# Reading a nanobody interface on Exo70

One phenylalanine stands apart at this site: it sits in a loop, while the other residues lie in helices. The target is an exocyst subunit Exo70 family protein from the IRL clade, possibly a single domain of it.

Target sequence: MNYQRNSWNKVLEFMKLDNNASMQPNEEANSMKDKLKSFNKLFGKICRVQSSWFIVDKHLKREIITSIVKLLLPAYAKFIRRFQRVLQFGKNADKYIKYEMEDIATGLDDLFQGSSKSD

Starting nanobody: QVQLVESGGGLVQAGDSLRLSCAASGRTSSLKYMAWFRQAPGKEREFVAAINLSDGSTYYADSVRGRFTISKDNAKNTVNLRMNSLKSEDTAIYYCAALSFRLKTLPYFIYAAEYWGQGTQVTVSS

Backbone model:
């Protein structure tokens, strides 16, 4: 459980919003692009790895997934809303946004199923 | 970009009925789900009912199934909660919430909800 929390803490850290008042608009945009690229790689990797893991205890599995969902879904939504505003919505933002909210939720729901999704 | 305004709350007696409404305004065409939550004093906000805006499917918490009915008015972008056979346990602030994306696991709704109303108080006296 502690090792699980460490993996997802790193994912969550990429989604934290900076409150630096002195950051220039292009610096903020570049910082958020870098964070989102890192998020996309790590979220994808953890989901691939942990979807192949199997947890027999249904209650434990749901508790673990819920604890991640509770933190990640609101953080990701907040980050993406800010990102779209900073990049002036739509034009350049879409090429950096790999996951829709539904994709995030589905990825988390598929953790610990003991399966391959490549079928 | 979406605003939700609840109405219809009030003080009623046990056994009474009450109808709540949630009006959505702004960029409402992207909304996929609307739902009602409630929060009693000292408790966590809990799910009450949800409706899929595209196909009309409805979902209810066990505590309200058979007593409450969620419905939509397509012409007015309004979702209603008809609450029958009210009990003192139904006393809470009722919140409207909405999502602009599909969600396979509806229990995650409270963590994923993008838009929330200010809430309307429902008080059921015995």
């Amino acid at each position: 459980m502690n090792y699980q929390r460490n993996s997802w803490n790193k994912v969550l850290e990429f989604m934290k919003l900076d409150n630096n008042a002195s950051m220039q608009p292009n610096e903020e945009a570049n910082s958020m692009k870098d964070k989102l690229k890192s998020f996309n790689k790590l979220f994808g990797k953890i989901c691939r790895v942990q979807s192949s893991w199997f947890i027999v205890d249904k209650h434990l599995k749901r508790e673990i997934i819920t604890s991640i969902v509770k933190l990640l879904l609101p953080a990701y939504a907040k980050f993406i809303r800010r990102f779209q505003r900073v990049l002036q919505f739509g034009k350049n933002a879409d090429k950096y946004i790999k996951y829709e909210m539904e994709d995030i939720a589905t990825g988390l729901d598929d953790l610990f199923q003991g399966s391959s999704k490549s079928d | 970009q979406v605003q939700l305004v609840e109405s219809g709350g009030g003080l009623v007696q046990a056994g009474d009925s009450l109808r709540l409404s949630c009006a959505a305004s702004g960029r409402t065409s992207s909304l996929k789900y609307m739902a009602w939550f409630r929060q009693a004093p000292g408790k966590e906000r809990e799910f009450v009912a949800a409706i899929n805006l595209s196909d009309g499917s409805t979902y209810y918490a066990d505590s309200v199934r058979g007593r409450f009915t969620i419905s939509k008015d397509n012409a007015k972008n309004t979702v209603n909660l008809r609450m029958n056979s009210l009990k003192s346990e139904d006393t809470a602030i009722y919140y409207c919430a909405a999502l602009s994306f599909r969600l396979k696991t509806l229990p995650y709704f409270i963590y994923a909800a993008e838009y929330w109303g200010q809430g309307t108080q429902v008080t059921v006296s015995s």

Every structure and binding change here is computed, and none is measured. Numbering runs sequentially along each chain, with no antibody scheme.

The nanobody starts out gripping through its CDR3 loop, where Phe101, Tyr108 and Tyr111 meet the target. All substitutions lie in CDR3 except those at position 33, in CDR1.

## 1. Y111D

What happens when the binder trades an aromatic ring for a small acid?

Prediction: This design binds more weakly than the start. Binder Tyr111 packs against target Val69 and Lys70, whereas the aspartate version has no reliable pose. A charge suited to lysine apparently cannot replace the ring's broad surface.

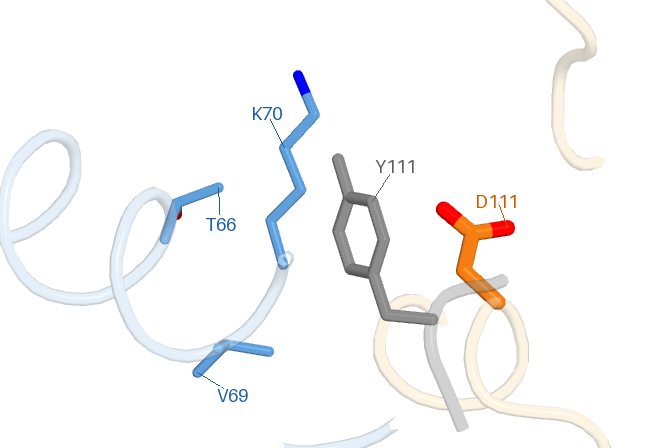
Y111D on the earlier pose near target Thr66, Val69 and Lys70, with the old side chain gray, the new one orange and target residues blue. Only one of the repeated predictions is pictured each time, with dashes for its possible hydrogen bonds; the description keeps to bonds found in a majority of the models.

## 2. F101I, K104T, Y108F

How do three smaller side chains fare?

Prediction: Binding weakens, and the model cannot place the nanobody confidently. Binder Phe101 had rested on target Met101, while Lys104 had no steady partner. Binder Tyr108 had covered target Val69, Leu73 and Asp109, hydrogen bonding to the last. Losing its hydroxyl may matter, but no substitution is isolated.

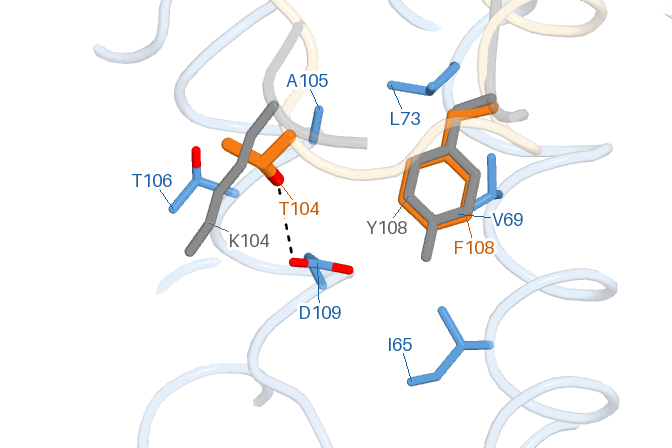
Y108F and K104T, with target Val69, Leu73, Thr106 and Asp109.

## 3. Y108W

What does a larger ring do here?

Prediction: The design binds far more tightly and becomes the best design so far. Binder Trp108 keeps target Val69 and Asp109, gives up Leu73 and the hydrogen bond, and reaches Ile65 and Leu108. The broad indole probably covers this hydrophobic patch better. The pose also shifts, letting binder Arg102 form a salt bridge with target Glu102.

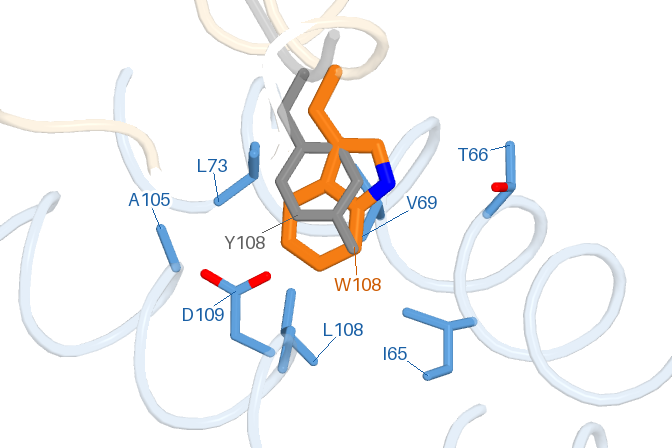
Y108W among target Ile65, Val69, Leu73, Leu108 and Asp109.

## 4. T105R, L106P, P107E

What follows from adding opposite charges and moving a proline?

Prediction: Binding tightens, and all three substitutions carry forward with Trp108. Binder Thr105 had hydrogen bonded to target Asp109. Arginine instead forms salt bridges with target Glu102 and Asp109, packs on Ala105 and hydrogen bonds to Thr106. Binder positions 106 and 107 have no steady contact before or after.

In the shifted pose, binder Phe101 gains target Ala77 and Ile80, and binder Arg102 swaps its salt bridge for a backbone hydrogen bond with target Glu102. Arginine suits this acidic patch, though the gain belongs to the trio.

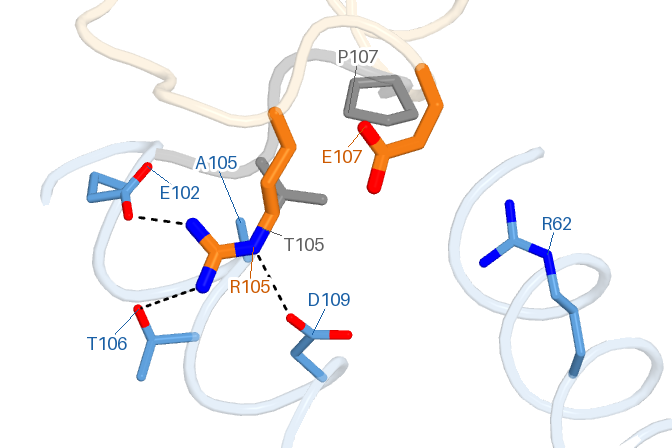
T105R and P107E, with the old binder laid onto the new pose, near target Arg62, Glu102 and Asp109.

## 5. Y33I, L103R, W108H

What if CDR1 changes while CDR3 becomes more polar?

Prediction: The design binds far more weakly than the best design so far. No dependable pose emerges. Binder Tyr33 had no steady contact, Leu103 lay against target Met101, and Trp108 spanned the hydrophobic patch. Smaller, polar histidine plausibly covers that patch poorly, but the other substitutions may contribute.

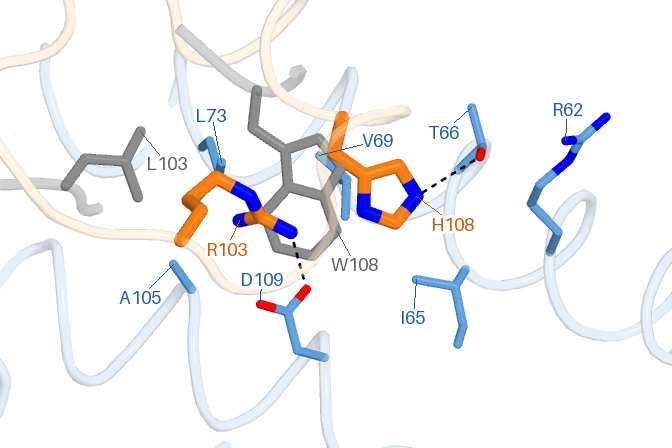
W108H and L103R, with target Ile65, Val69, Leu73 and Asp109.

## 6. F109M

How does a flexible side chain compare with this ring?

Prediction: It binds much more weakly. Neither residue at binder position 109 touches the target steadily, yet the pose moves. Binder Arg105 gains packing on target Asp109, but Phe101 leaves target Ala77 and Ile80, and Arg102 loses its backbone bond. The effect may act through loop shape.

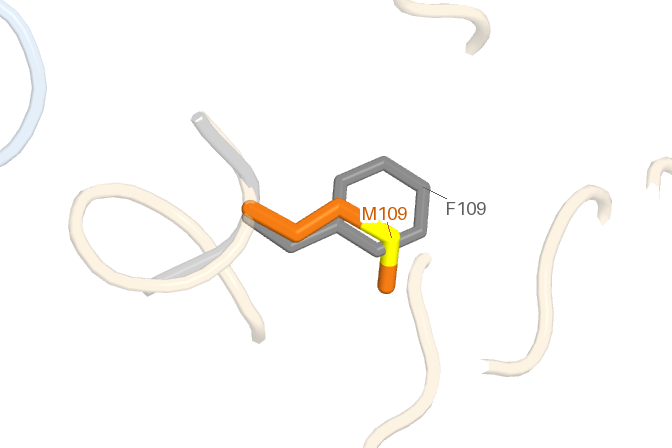
F109M, with no target residue close enough to draw.

## 7. R102Y, L103I, Y111R

What if arginine and tyrosine trade places while leucine becomes isoleucine?

Prediction: Binding is far weaker. With no trustworthy pose, the new contacts are unknown. Binder Arg102 and Leu103 had met target Glu102 and Met101, while binder Tyr111 lay across target Val69, Lys70, Leu73 and Pro74. Arginine may suit that largely nonpolar, lysine-bearing surface badly.

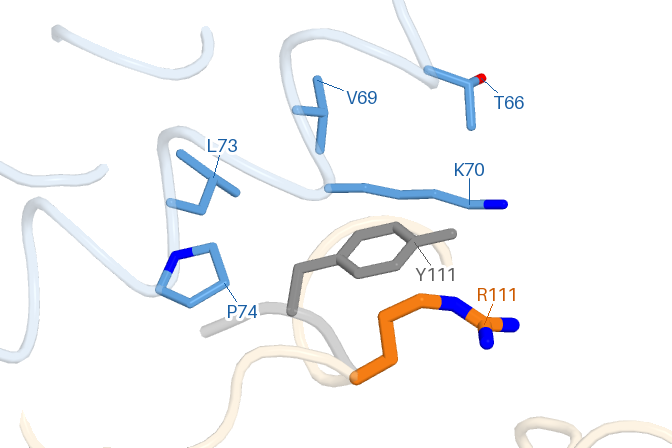
Y111R on the earlier pose, beside target Val69, Lys70, Leu73 and Pro74.

## 8. R102K, L103F, Y111L

What about keeping the charge and using hydrophobic replacements?

Prediction: This design also binds far more weakly. The same binder positions change, and no convincing pose results. Leucine may be too small for the surface Tyr111 covers, although its effect cannot be separated from the others.

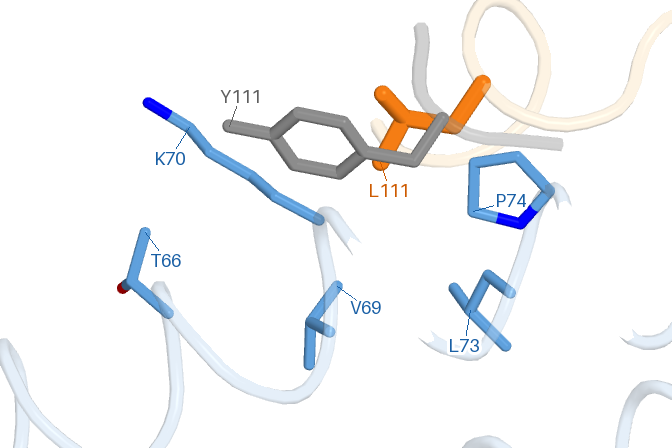
L111 in place of tyrosine (Y111L), near target Val69, Lys70, Leu73 and Pro74.

## 9. L103R

What does this arginine do alone?

Prediction: Binding weakens greatly. Binder Leu103 packs on target Met101, while the arginine version finds no settled pose despite target Glu102 nearby. This substitution could by itself account for design 5, so that design says little about histidine.

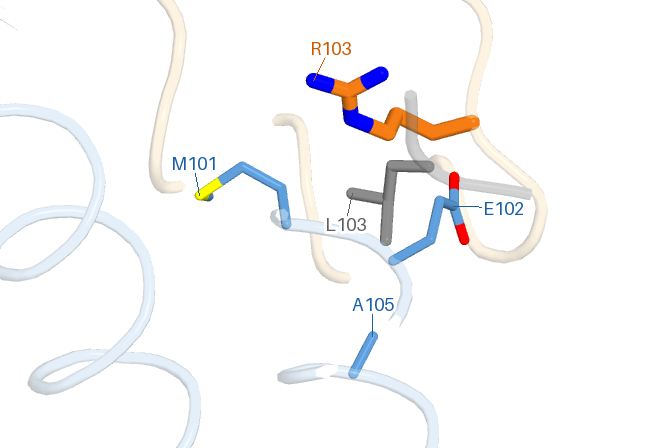
L103R beside target Met101, Glu102 and Ala105.

## 10. R105N

How does a shorter, neutral side chain compare?

Prediction: It binds far more weakly. Binder Arg105 bridges target Glu102 and Asp109, whereas asparagine only grazes Asp109. The binder also loses its packing on target Ile80 and Met101 through Phe101 and Leu103, respectively, along with Arg102's backbone bond. Reach and positive charge both seem useful here.

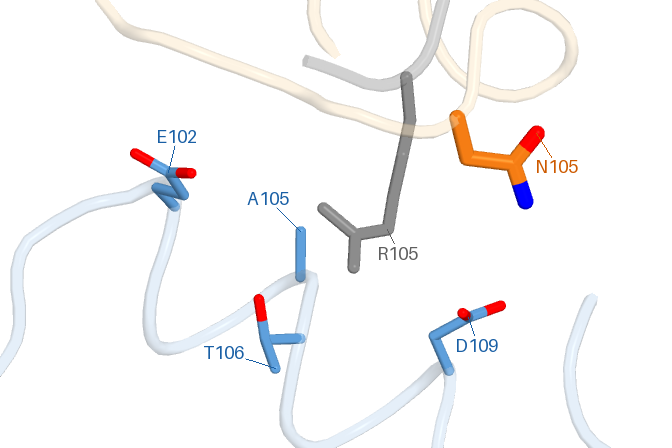
R105N near target Glu102, Ala105, Thr106 and Asp109.

## 11. R102K

Is one positive side chain like another?

Prediction: With lysine, binding is much weaker. It packs against target Glu102 in place of arginine's backbone bond. Binder Glu107 gains a salt bridge with target Arg62, but binder Phe101 loses target Ala77 and Ile80, and Leu103 loses target Met101. Charge alone apparently does not hold the loop in place.

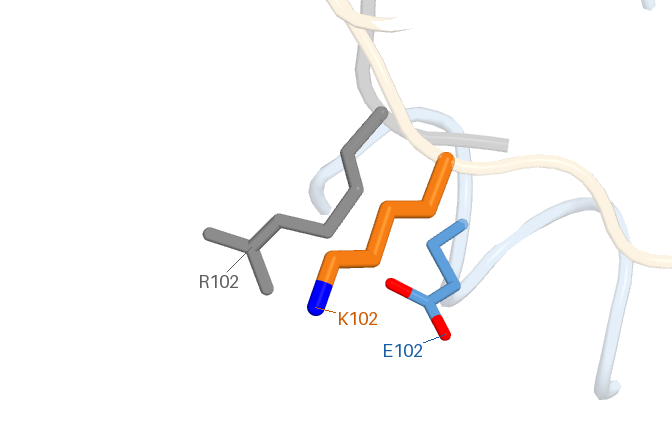
R102K beside target Glu102.

## 12. F101G, L103T, Y111M

What follows from trimming three side chains?

Prediction: The design binds far more weakly. Its pose is unresolved. Binder Phe101 had covered target Ala77, Ile80 and Met101, Leu103 had shared that methionine, and Tyr111 had spanned the Val69 to Pro74 surface. Removing so much packing together is a likely cause.

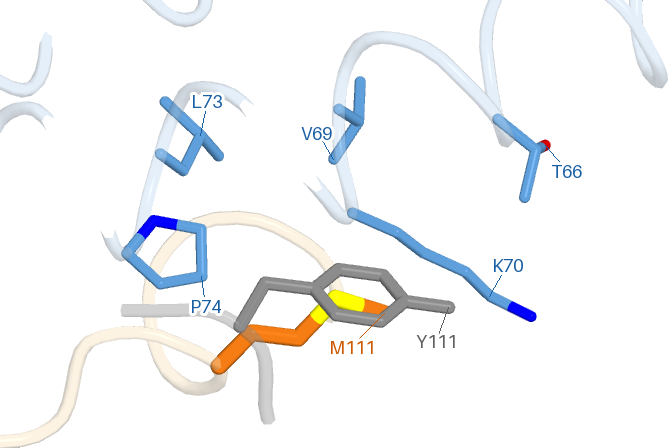
Y111M near target Val69, Lys70, Leu73 and Pro74.

## 13. R102E, L103P, K104R

What do a charge reversal, a proline and an arginine do together?

Prediction: Binding falls steeply. Binder Glu102 trades the backbone bond for packing against the like-charged target Glu102, and Pro103 has no steady contact. Binder Lys104 had touched target Glu102, whereas Arg104 engages target Ala105, Thr106 and Asp109.

In the shifted pose, binder Lys32 and Glu107 gain salt bridges, but binder Arg105 leaves target Glu102 and approaches the positive Arg62. Repulsion may outweigh the new pairings.

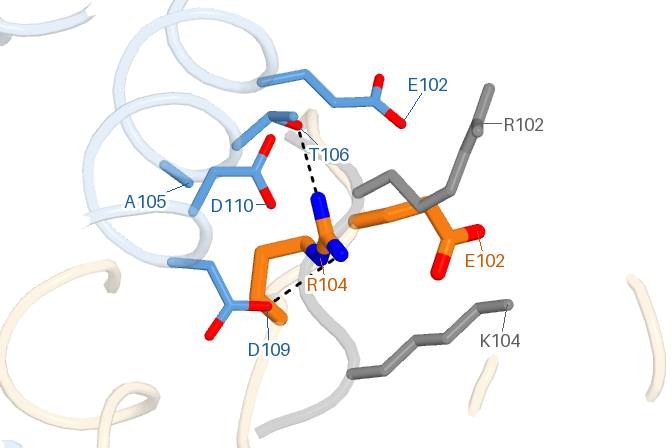
K104R and R102E, with the old binder laid onto the new pose, near target Glu102, Thr106 and Asp109.

## 14. S100G, F101K, K104Y

What if glycine enters and a ring and a charge change places?

Prediction: This design binds much more weakly. No firm pose is found. Binder Ser100 had brushed target Arg81, and Lys104 had hydrogen bonded to target Glu102 through the backbone. Lysine probably suits Phe101's nonpolar surroundings poorly, though it is not tested alone.

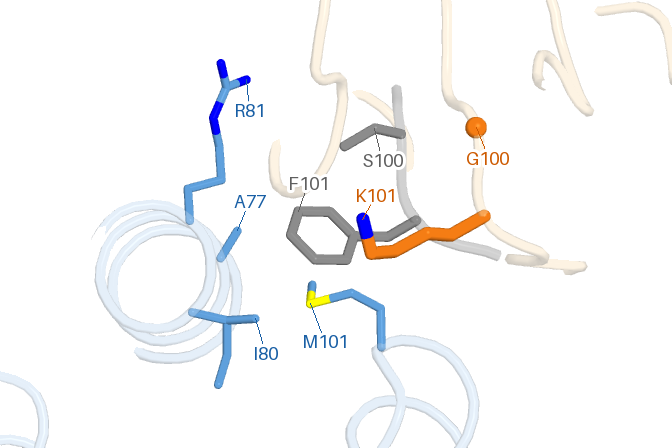
F101K and S100G near target Ala77, Ile80, Arg81 and Met101.

## 15. L103I

Does moving one methyl group matter?

Prediction: Binding becomes far weaker. Binder Ile103 leaves target Met101 and only skims Leu73 and Ala105. The shifted pose brings binder Glu107 and Arg105 near target Arg62, one attracted and one repelled, while Phe101 loses packing and Arg102 its backbone bond. Branching beside the backbone may alter the loop's shape.

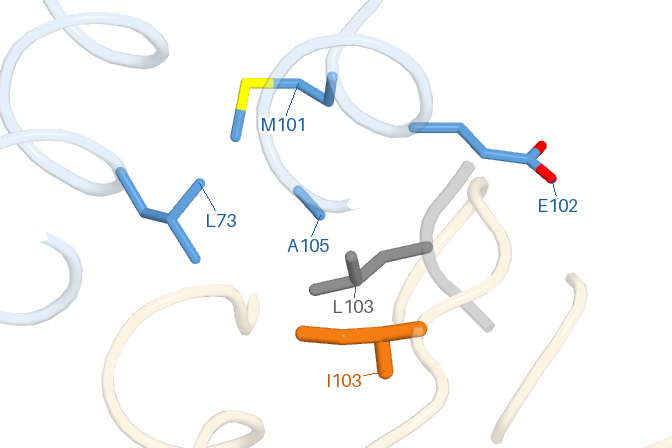
L103I among target Leu73, Met101, Glu102 and Ala105.

## 16. Y33L, L103P, F109M

How do these CDR3 substitutions behave alongside leucine in CDR1?

Prediction: The design binds more tightly, and all three are kept. None of the new side chains touches the target steadily. The pose shifts, and binder Gln1, in the framework, packs on target Arg81 and Phe89 and hydrogen bonds to Arg81's backbone.

Binder Phe101 gives up target Ala77 and Ile80, and Arg102 loses its backbone bond, so those contacts are evidently dispensable. F109M alone weakens predicted binding, suggesting that its effect depends on its companions. The contacts do not explain how.

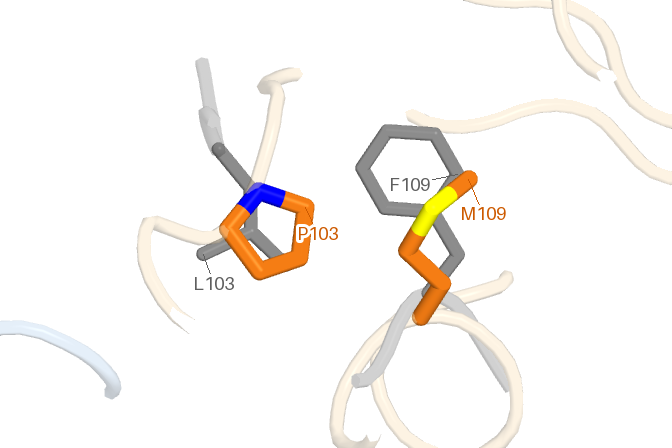
L103P and F109M, with the old binder laid onto the new pose and no target residue close enough to draw.

## What this target wants

Design 16 is the overall best, carrying Y33L, L103P, T105R, L106P, P107E, Y108W and F109M. It is predicted to bind far more tightly than the start, with a confidently modelled interface.

Final sequence: QVQLVESGGGLVQAGDSLRLSCAASGRTSSLKLMAWFRQAPGKEREFVAAINLSDGSTYYADSVRGRFTISKDNAKNTVNLRMNSLKSEDTAIYYCAALSFRPKRPEWMIYAAEYWGQGTQVTVSS

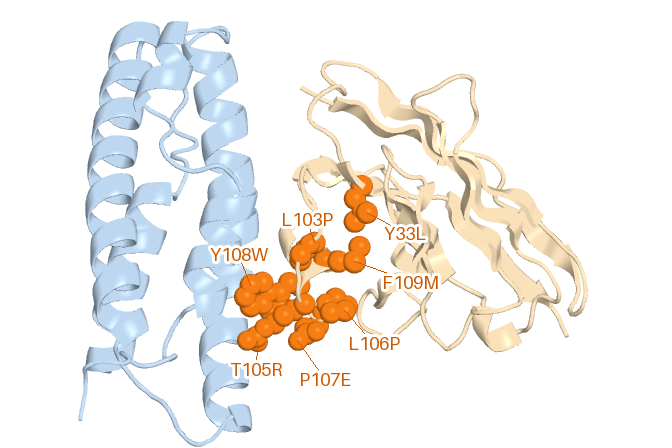
The final complex, with the target pale blue, the binder pale orange and side chains that differ from the start as orange spheres.

The predictions favor aromatic cover on the target's nonpolar surfaces: binder Trp108 over target Ile65, Val69 and Leu108, and binder Tyr111 over target Val69, Lys70, Leu73 and Pro74. Binder Phe101 rests on target Met101, though it is never changed alone.

They also favor a long, positive side chain at binder position 105, facing target Asp109. Binder Glu107 pairs with target Arg62, but that bridge also appears in designs predicted to bind more weakly. Binder Gln1, Arg27, Glu114 and Tyr115 complete the interface around target Arg81 and Phe89.

The predictions argue against aspartate at binder position 111, asparagine at 105, lysine at 102, and arginine or isoleucine at 103. Positions without steady target contact deserve care too, since changing them can move the whole pose and their value may depend on the combination.